Substitutions in a nanobody against a secreted protein

The most distinctive feature of this site is a glutamate on a strand, an acidic side chain beside a patch rich in methionine. The target is a secreted protein, and the sequence shown may be one domain of it. The binder is a nanobody, numbered sequentially along the chain shown. All structures and outcomes here are computed, not measured: a model scores predicted interfaces, and the binding changes come from those scores.

Target sequence: MNKLLLSACALFAALAVHAPSPATAPAAADKAPAKAQAAKPAKADDRQLIQSAERAAPRQVAQGATVVAVEADGKMRTLRQGKNGFTCMPDNPATPGPDPMCMDKAAMEWAQAWMEKKPPPAGKVGFMYMLEGGTDASNTDPHAQKPTADNNWVKTGPHVMIVGAEPSFYEMYPKDAKPDTRVPYVMWPGTPYQHLMIPVR

Starting design: QVQLVESGGGLVQAGDSLRLSCAASGRFFGIVAMGWFRQAPGKERERVASISFSSGSTDYADSVKGRFTISRDNAKRTLYLQMNTLKPEDTAVYYCAALSFFGSKYWGQGTQVTVSS

In silico complex, binder last:
Amino acid sequence: MNKLLLSACALFAALAVHAPSPATAPAAADKAPAKAQAAKPAKADDRQLIQSAERAAPRQVAQGATVVAVEADGKMRTLRQGKNGFTCMPDNPATPGPDPMCMDKAAMEWAQAWMEKKPPPAGKVGFMYMLEGGTDASNTDPHAQKPTADNNWVKTGPHVMIVGAEPSFYEMYPKDAKPDTRVPYVMWPGTPYQHLMIPVR
Amino acid sequence: QVQLVESGGGLVQAGDSLRLSCAASGRFFGIVAMGWFRQAPGKERERVASISFSSGSTDYADSVKGRFTISRDNAKRTLYLQMNTLKPEDTAVYYCAALSFFGSKYWGQGTQVTVSS
């Protein structure tokens, strides 16, 4: 079991946060309108989840990969065990576009470090496939949440990433703040999270 | 990062219903589950209900099963908690939370629910 699976189990660690509600609800706590019985969402068929995850990568990579989904309790469930060293996860229907992904172990560790704002593991080169595209991002700020006038927001499109390489590797490719995203380019150049974006299609 | 804002709390009587809302904004990349937690005075924060976006599974604390229902509207990026048959023991600050695939957690500021007998 890798560090990412163990980190998911920490979702429910207690945090003591107390803040007053800014609610402007009608006086005397407006009783809910006629109760909507929001039925428990039907669990997606495992076959459909596997098919979604497989669209992230070329057929030969996807078919040999482990497929996982995160359950409501924060635990990782293996939908299919693979043996080629890649782990794929299905599209998140809560995001606007399809975003399934397949990552090798090094890419998963890199992505975790990026999300936690920690240094990525040294000397571990990883591959991440996102053949249905990803979320648009700043090319210069690894943690930007939205476009601004100065953060070089780009459309990423379908792509493959090489992460975790030594800095000298990235010197071989364009490191412009405003890249041509139709050719290989470095995203987040000069940061600990710099990586090669390889557009496909 | 994702930002979470709760609403819908208030003062109600035992037996009443309330519906909490959690509006999510900002970057949603990698968010794979969301849930509701609560913290009563003098108690530790506890999970109330949660939902996985990718698998669709839900999970409820035993104390709320059959009374509370979690749901979502992906188009509005909004998570709901329908709370029926409220009891004084449900009095707490209710927090919305989001989980990333890689283990990062994000919290709202909370909304007070008070259930009088």

The glutamate is the target's Glu71. In the starting model, the binder's Ser55 and Ser57, both in CDR2, hydrogen-bond to it. In CDR3, the binder's Phe101 lies against the target's Val68, Val70, Met76, Met89 and Met108, while Phe102 reaches Met103, Ala111, Gln112 and Met115. Each step below is tried on the best design so far.

1. Step 1 is the substitution F53L, in CDR2. True or false: the F53L variant binds the target less tightly than the best design so far does?
Prediction: False; binding is roughly equal, and the starting design is kept. Phe53 touches the target's Asn92 and Ala94, whereas Leu53 keeps only Asn92. The modelled pose shifts, and Ser55 and Ser57 lose their hydrogen bonds to Glu71. The contacts alone don't explain why so little changes overall.

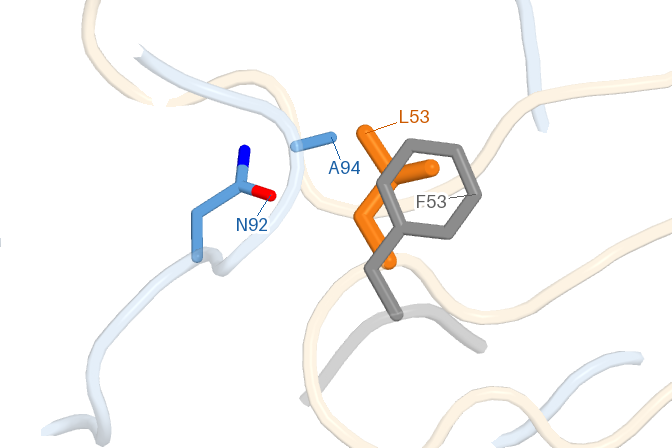
Close-up of F53L with the target's Asn92 and Ala94; the old side chain is gray, the new one orange and the target's residues blue. The close-ups each come from a single predicted structure, whose polar contacts are dashed; only those that persist from model to model count as bonds in the text.

2. Step 2 is S50K, also in CDR2. If this variant were made, would it lose grip on the target?
Prediction: Yes, its grip would loosen greatly, so Ser50 stays. The serine's side chain hydrogen-bonds to the backbone of the target's Ala72. With Lys50 the model finds no reliable placement, so no new contact can be read. A likely reason is that lysine is much longer than serine and carries a charge.

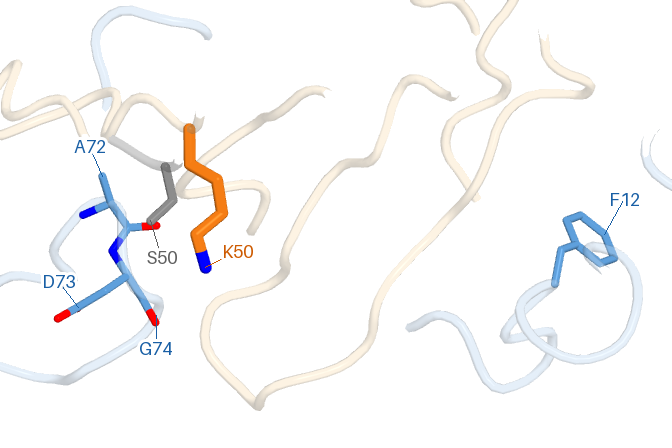
Close-up of S50K with the target's Phe12, Ala72, Asp73 and Gly74.

3. Step 3 is R27W + G103Y, one substitution in CDR1 and one in CDR3. In terms of binding, is the variant an improvement or a regression over the best design so far?
Prediction: A regression, and neither substitution is kept. Arg27 rests against the target's Ala137, and Gly103 only grazes Ala8. The new pose is too uncertain to show what Trp27 and Tyr103 would touch. Two bulky aromatic rings arriving together may be hard to fit, but the pair doesn't show which one matters.

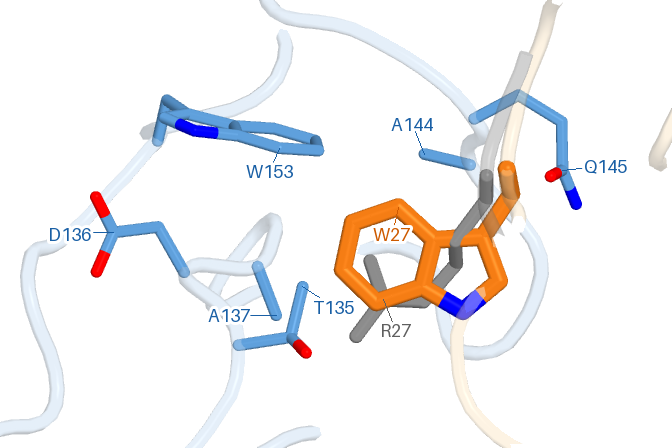
Close-up of R27W, laid onto the earlier design's pose, with the target's Thr135, Asp136, Ala137, Ala144, Gln145 and Trp153.

4. Step 4 is F101L + S104F, both in CDR3. How does this pair look for binding?
Prediction: Poor; binding deteriorates sharply, and the best design so far is unchanged. Phe101 covers the target's Val68, Val70, Met76, Met89 and Met108, while Ser104 lightly meets Met115 and Glu116. The variant has no dependable modelled pose. One possible reason is that Phe104 brings a nonpolar ring close to the charged Glu116, but Leu101 could equally be at fault.

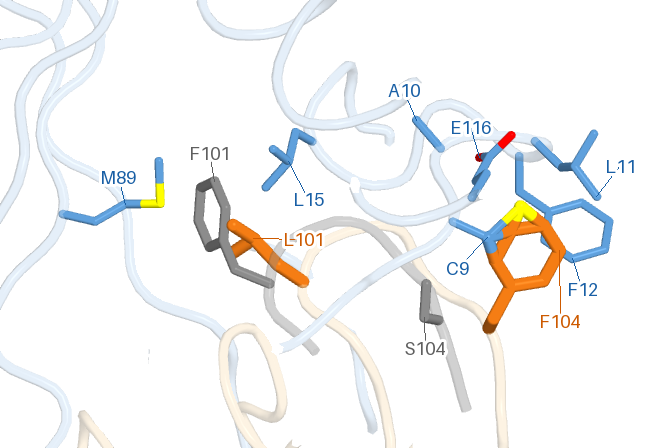
Close-up of F101L + S104F with the target's Cys9, Ala10, Leu11, Phe12, Leu15, Met89 and Glu116.

5. Step 5 is F53L + F101G, in CDR2 and CDR3. Is the interaction with the target likely to be reinforced by this pair?
Prediction: No, it is likely to be badly undermined, and both phenylalanines stay. Phe53 touches Asn92 and Ala94; Phe101 fills the hydrophobic patch. No trustworthy pose emerges for the variant. Since F53L alone left binding about level in step 1, F101G is the likelier cause: glycine has no side chain to cover the target's methionines and valines.

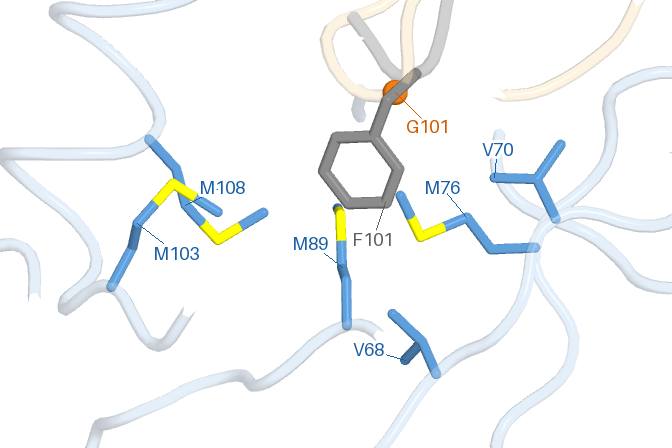
Close-up of F101G with the target's Val68, Val70, Met76, Met89, Met103 and Met108.

6. Step 6 is I31N, in CDR1. True or false: this variant binds the target less tightly than the best design so far does?
Prediction: True, it binds far less tightly, and Ile31 is retained. Ile31 hydrogen-bonds through its backbone to the target's Asn92. The model can't place Asn31 with confidence. The recorded contact doesn't explain the size of the drop, because asparagine has a backbone too; exchanging a hydrophobic side chain for a polar one may be what hurts.

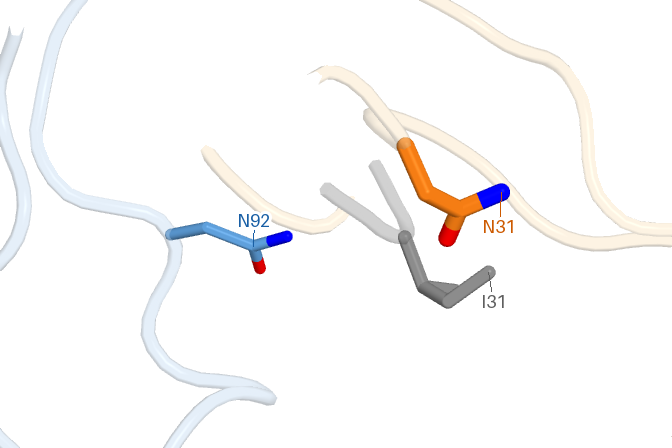
Close-up of I31N with the target's Asn92.

7. Step 7 is G103R, in CDR3. If this variant were made, would it lose grip on the target?
Prediction: No, its grip stays about the same, and the best design so far keeps Gly103. The glycine makes only slight contact with the target's Ala8. Arg103 gains a side-chain hydrogen bond to the backbone of Gly74, and after a shift in pose the binder's framework Arg47 reaches Asp73. These additions bring no clear gain, and the contacts don't say why.

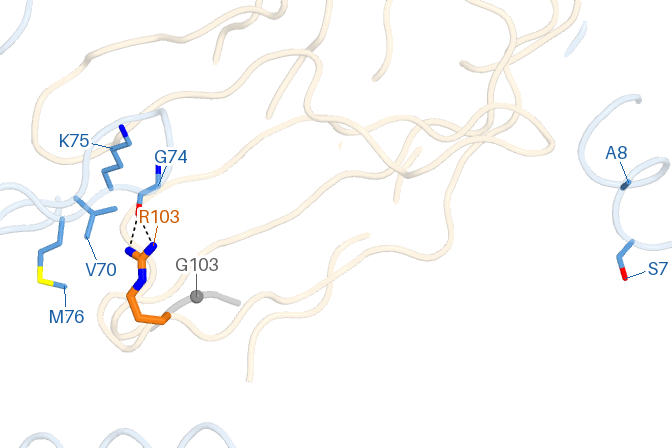
Close-up of G103R with the target's Ser7, Ala8, Val70, Gly74, Lys75 and Met76.

8. Step 8 is I51L, in CDR2. In terms of binding, is it an improvement or a regression over the best design so far?
Prediction: An improvement, so Leu51 is carried forward. Ile51 sits against the target's Pro41, while Leu51 has only a faint contact with Ala72. The pose shifts, and the side chain of Ser54 gains a hydrogen bond to the backbone of Asp91. The benefit may therefore come from the new pose more than from leucine's own contact.

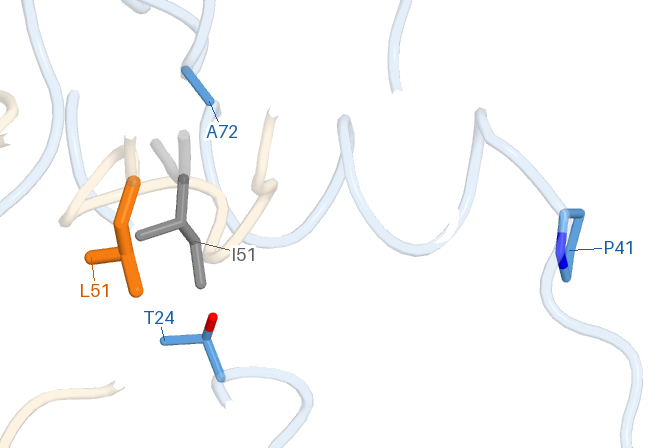
Close-up of I51L with the target's Thr24, Pro41 and Ala72.

9. Step 9 is F101Y, in CDR3. How does it look for binding?
Prediction: Poor; binding deteriorates, and Phe101 stays. In the best design so far, Phe101 meets the target's Leu5, Val68, Met76, Met89, Met103 and Met108. Tyr101 meets only Met89 and Met101. Hydrogen bonds from Ser54 to the backbone of Asp91 and from Lys105 to the backbone of Leu11 also disappear. Tyrosine's polar hydroxyl is probably a poor match for such hydrophobic surroundings.

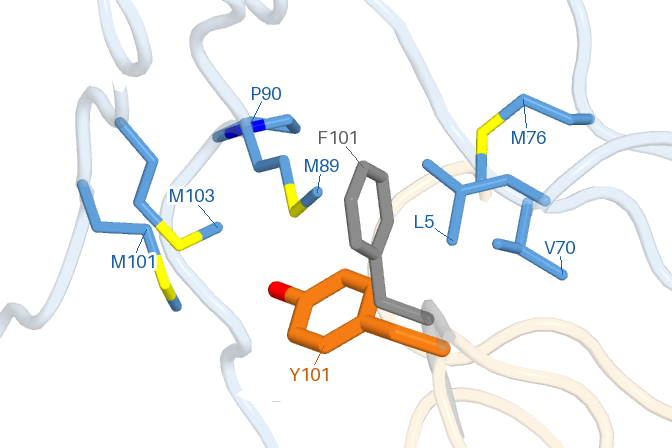
Close-up of F101Y with the target's Leu5, Val70, Met76, Met89, Pro90, Met101 and Met103.

10. Step 10 is G26P + S50E, in CDR1 and CDR2. Is the interaction with the target likely to be reinforced by this pair?
Prediction: No, it is likely to be severely undermined, and neither substitution is kept. Gly26 has a marginal contact with the target's Gln145, and Ser50 hydrogen-bonds to the backbone of Ala72. The variant's pose is unreliable. Glutamate, like the lysine of step 2, is larger than serine and charged, which may be the trouble, though Pro26 could contribute.

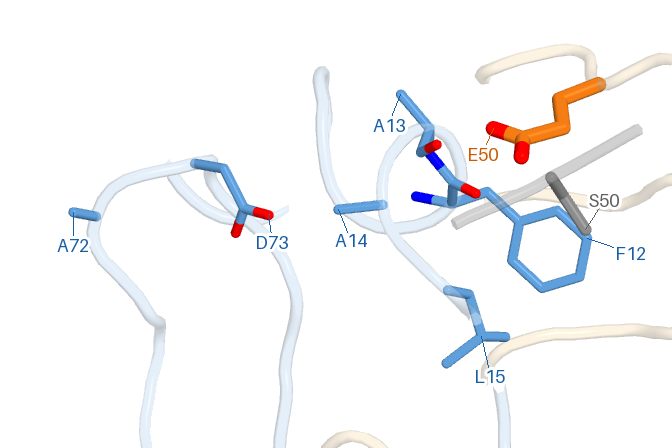
Close-up of S50E with the target's Phe12, Ala13, Ala14, Leu15, Ala72 and Asp73.

11. Step 11 is F28L + S55T, in CDR1 and CDR2. True or false: this variant binds the target less tightly than the best design so far does?
Prediction: False; it binds much more tightly, and both substitutions are carried forward. Phe28 touches the target's Ala94 and Thr95, and Leu28 keeps Ala94. Thr55 retains the hydrogen bond to Glu71, touches Leu49, and pairs backbone to backbone with Ala44. Threonine keeps serine's hydroxyl and adds a methyl group, which may help, but the two substitutions aren't separated.

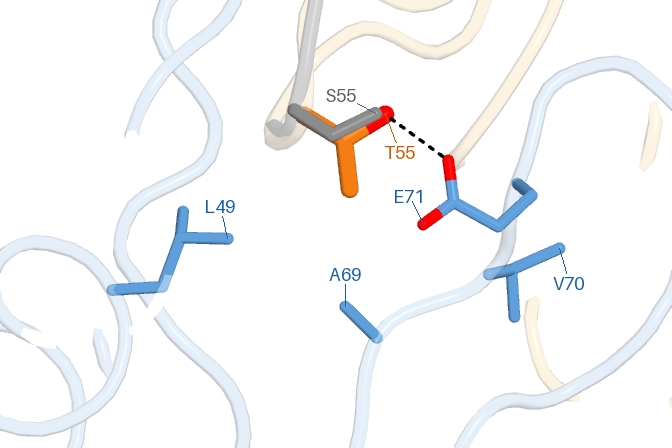
Close-up of S55T, with the old binder laid onto the new pose, and the target's Leu49, Ala69, Val70 and Glu71.

12. Step 12 is V32A + F101I, in CDR1 and CDR3. If this variant were made, would it lose grip on the target?
Prediction: No, its grip would tighten, and both substitutions are carried forward. Ala32 still meets the target's Val70, as Val32 did. Ile101 touches only Met89, where Phe101 also reached Val68, Met76 and Met108. Elsewhere, the backbones of Val2 and Leu28 gain hydrogen bonds to Gln145 and Asn92, and Phe29 reaches Thr135, while Arg27 leaves Trp114. Those gains may offset the thinner contact at 101.

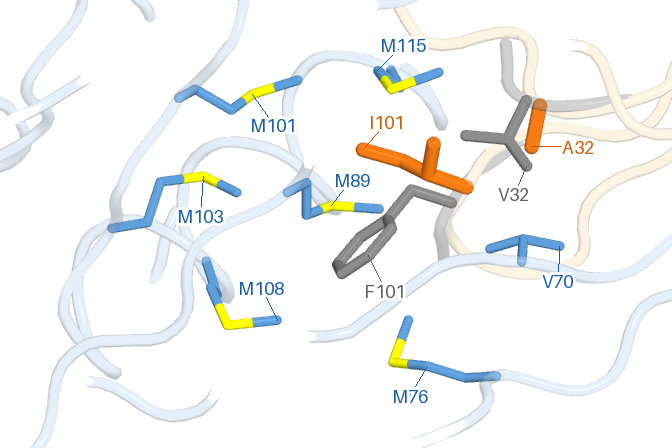
Close-up of V32A + F101I with the target's Val70, Met76, Met89, Met101, Met103, Met108 and Met115.

13. Step 13 is L99H + F102S, both in CDR3. In terms of binding, is the variant an improvement or a regression over the best design so far?
Prediction: A marked regression, so Leu99 and Phe102 stay. Leu99 lies on the target's Gly74, but His99 holds no steady contact. Phe102 covers Ala111, Gln112 and Met115, of which Ser102 keeps only Met115. The pose shifts, and hydrogen bonds from Val2, Arg27 and Leu28 are lost. Replacing two hydrophobic side chains with polar ones probably weakens this side, though their shares are unknown.

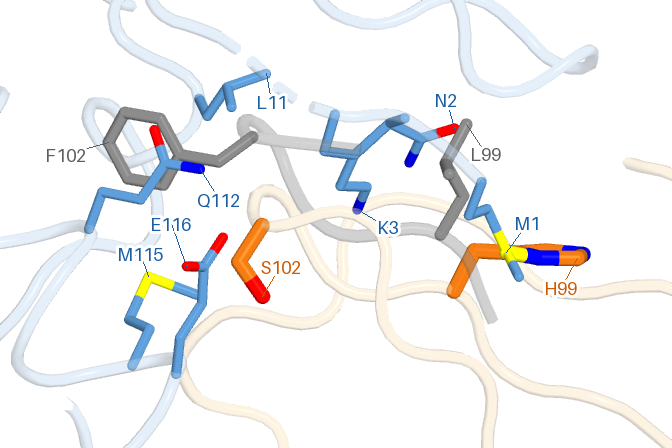
Close-up of L99H + F102S with the target's Met1, Asn2, Lys3, Leu11, Gln112, Met115 and Glu116.

14. Step 14 is S54W, in CDR2. How does it look for binding?
Prediction: Poor; binding deteriorates, and Ser54 is retained. The serine's side chain hydrogen-bonds to the backbone of the target's Asp91. Trp54 keeps that bond, adds one to the backbone of Pro90, and spreads over Ala69, Val70, Met89, Pro90 and Asn92. Yet Leu28 loses its hydrogen bond to Asn92, and Thr55 loses Leu49. The large ring may gain its own contacts at its neighbors' expense.

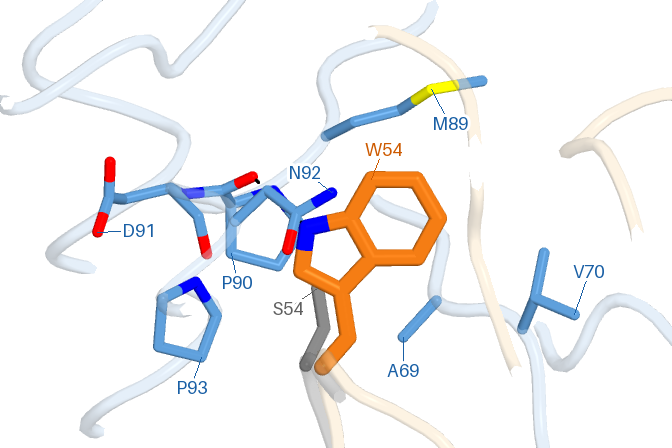
Close-up of S54W with the target's Ala69, Val70, Met89, Pro90, Asp91, Asn92 and Pro93.

15. Step 15 is S52N + T58W, both in CDR2. Is the interaction with the target likely to be reinforced by this pair?
Prediction: No, it is likely to be strongly undermined, and the best design so far stands. The side chain of Ser52 hydrogen-bonds to the backbone of the target's Val70 and touches Glu71 and Ala72; Thr58 makes slight contact with Ala72. The new pose can't be trusted. Both replacements are larger, which may crowd this closely fitted loop, but neither can be blamed alone.

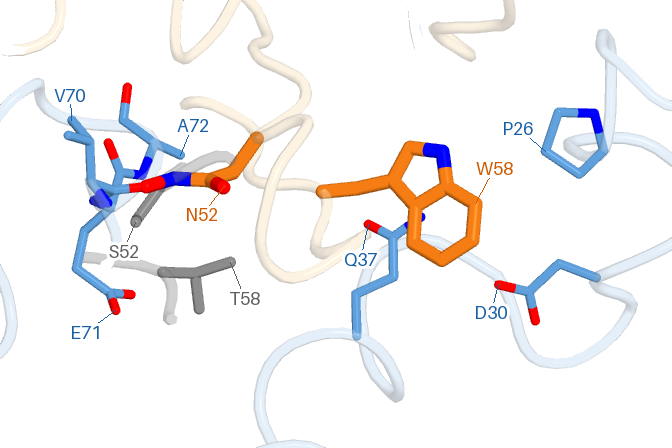
Close-up of S52N + T58W with the target's Pro26, Asp30, Gln37, Val70, Glu71 and Ala72.

Which design is best overall? It is the one reached at step 12, with I51L, F28L, S55T, V32A and F101I, and it is predicted to bind far more tightly than the starting design.

Final design: QVQLVESGGGLVQAGDSLRLSCAASGRLFGIAAMGWFRQAPGKERERVASLSFSTGSTDYADSVKGRFTISRDNAKRTLYLQMNTLKPEDTAVYYCAALSIFGSKYWGQGTQVTVSS

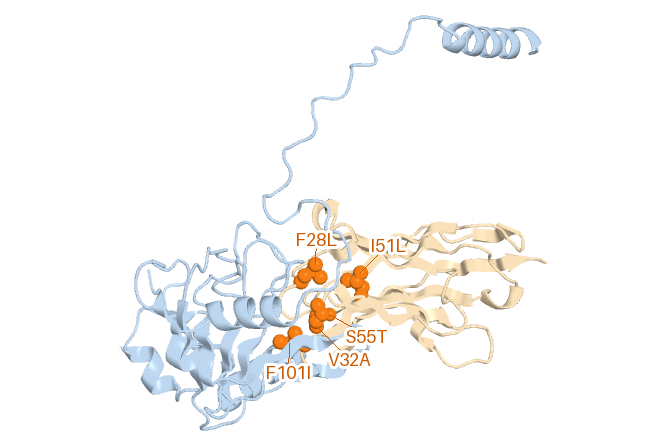
The whole final complex, with the target pale blue, the binder pale orange, and the side chains that differ from the start as orange spheres.

What does this target want from a binder? Along the strand around Glu71, the predictions favor small hydroxyl side chains in CDR2. Ser50, Ser52 and Ser57 hydrogen-bond to the backbone of Ala72 or Val70, and Thr55 and Ser57 to Glu71 itself. Lysine at 50 is predicted to be very harmful, and glutamate fared no better alongside G26P. Ser54 suits the backbone of Asp91 better than tryptophan does. Enlarging 52 and 58 together also looks unwise.

In CDR3, the predictions favor hydrophobic side chains facing the methionines. Position 101 accepts isoleucine when Ala32 comes with it, while tyrosine weakens binding and glycine appears to ruin it. Leucine there was tried only with S104F, so it remains unresolved. Leu99 and Phe102 are best left hydrophobic, though they were tested only as a pair.

In CDR1, Ile31 should not become asparagine, and leucine at 28 and alanine at 32 both belong to the best design, each untested alone. Some positions are more forgiving: leucine at 53 and arginine at 103 each leave predicted binding about level. More contact at one residue is no guarantee of a better design, as S54W shows, so a substitution is best judged by what it does to the whole interface.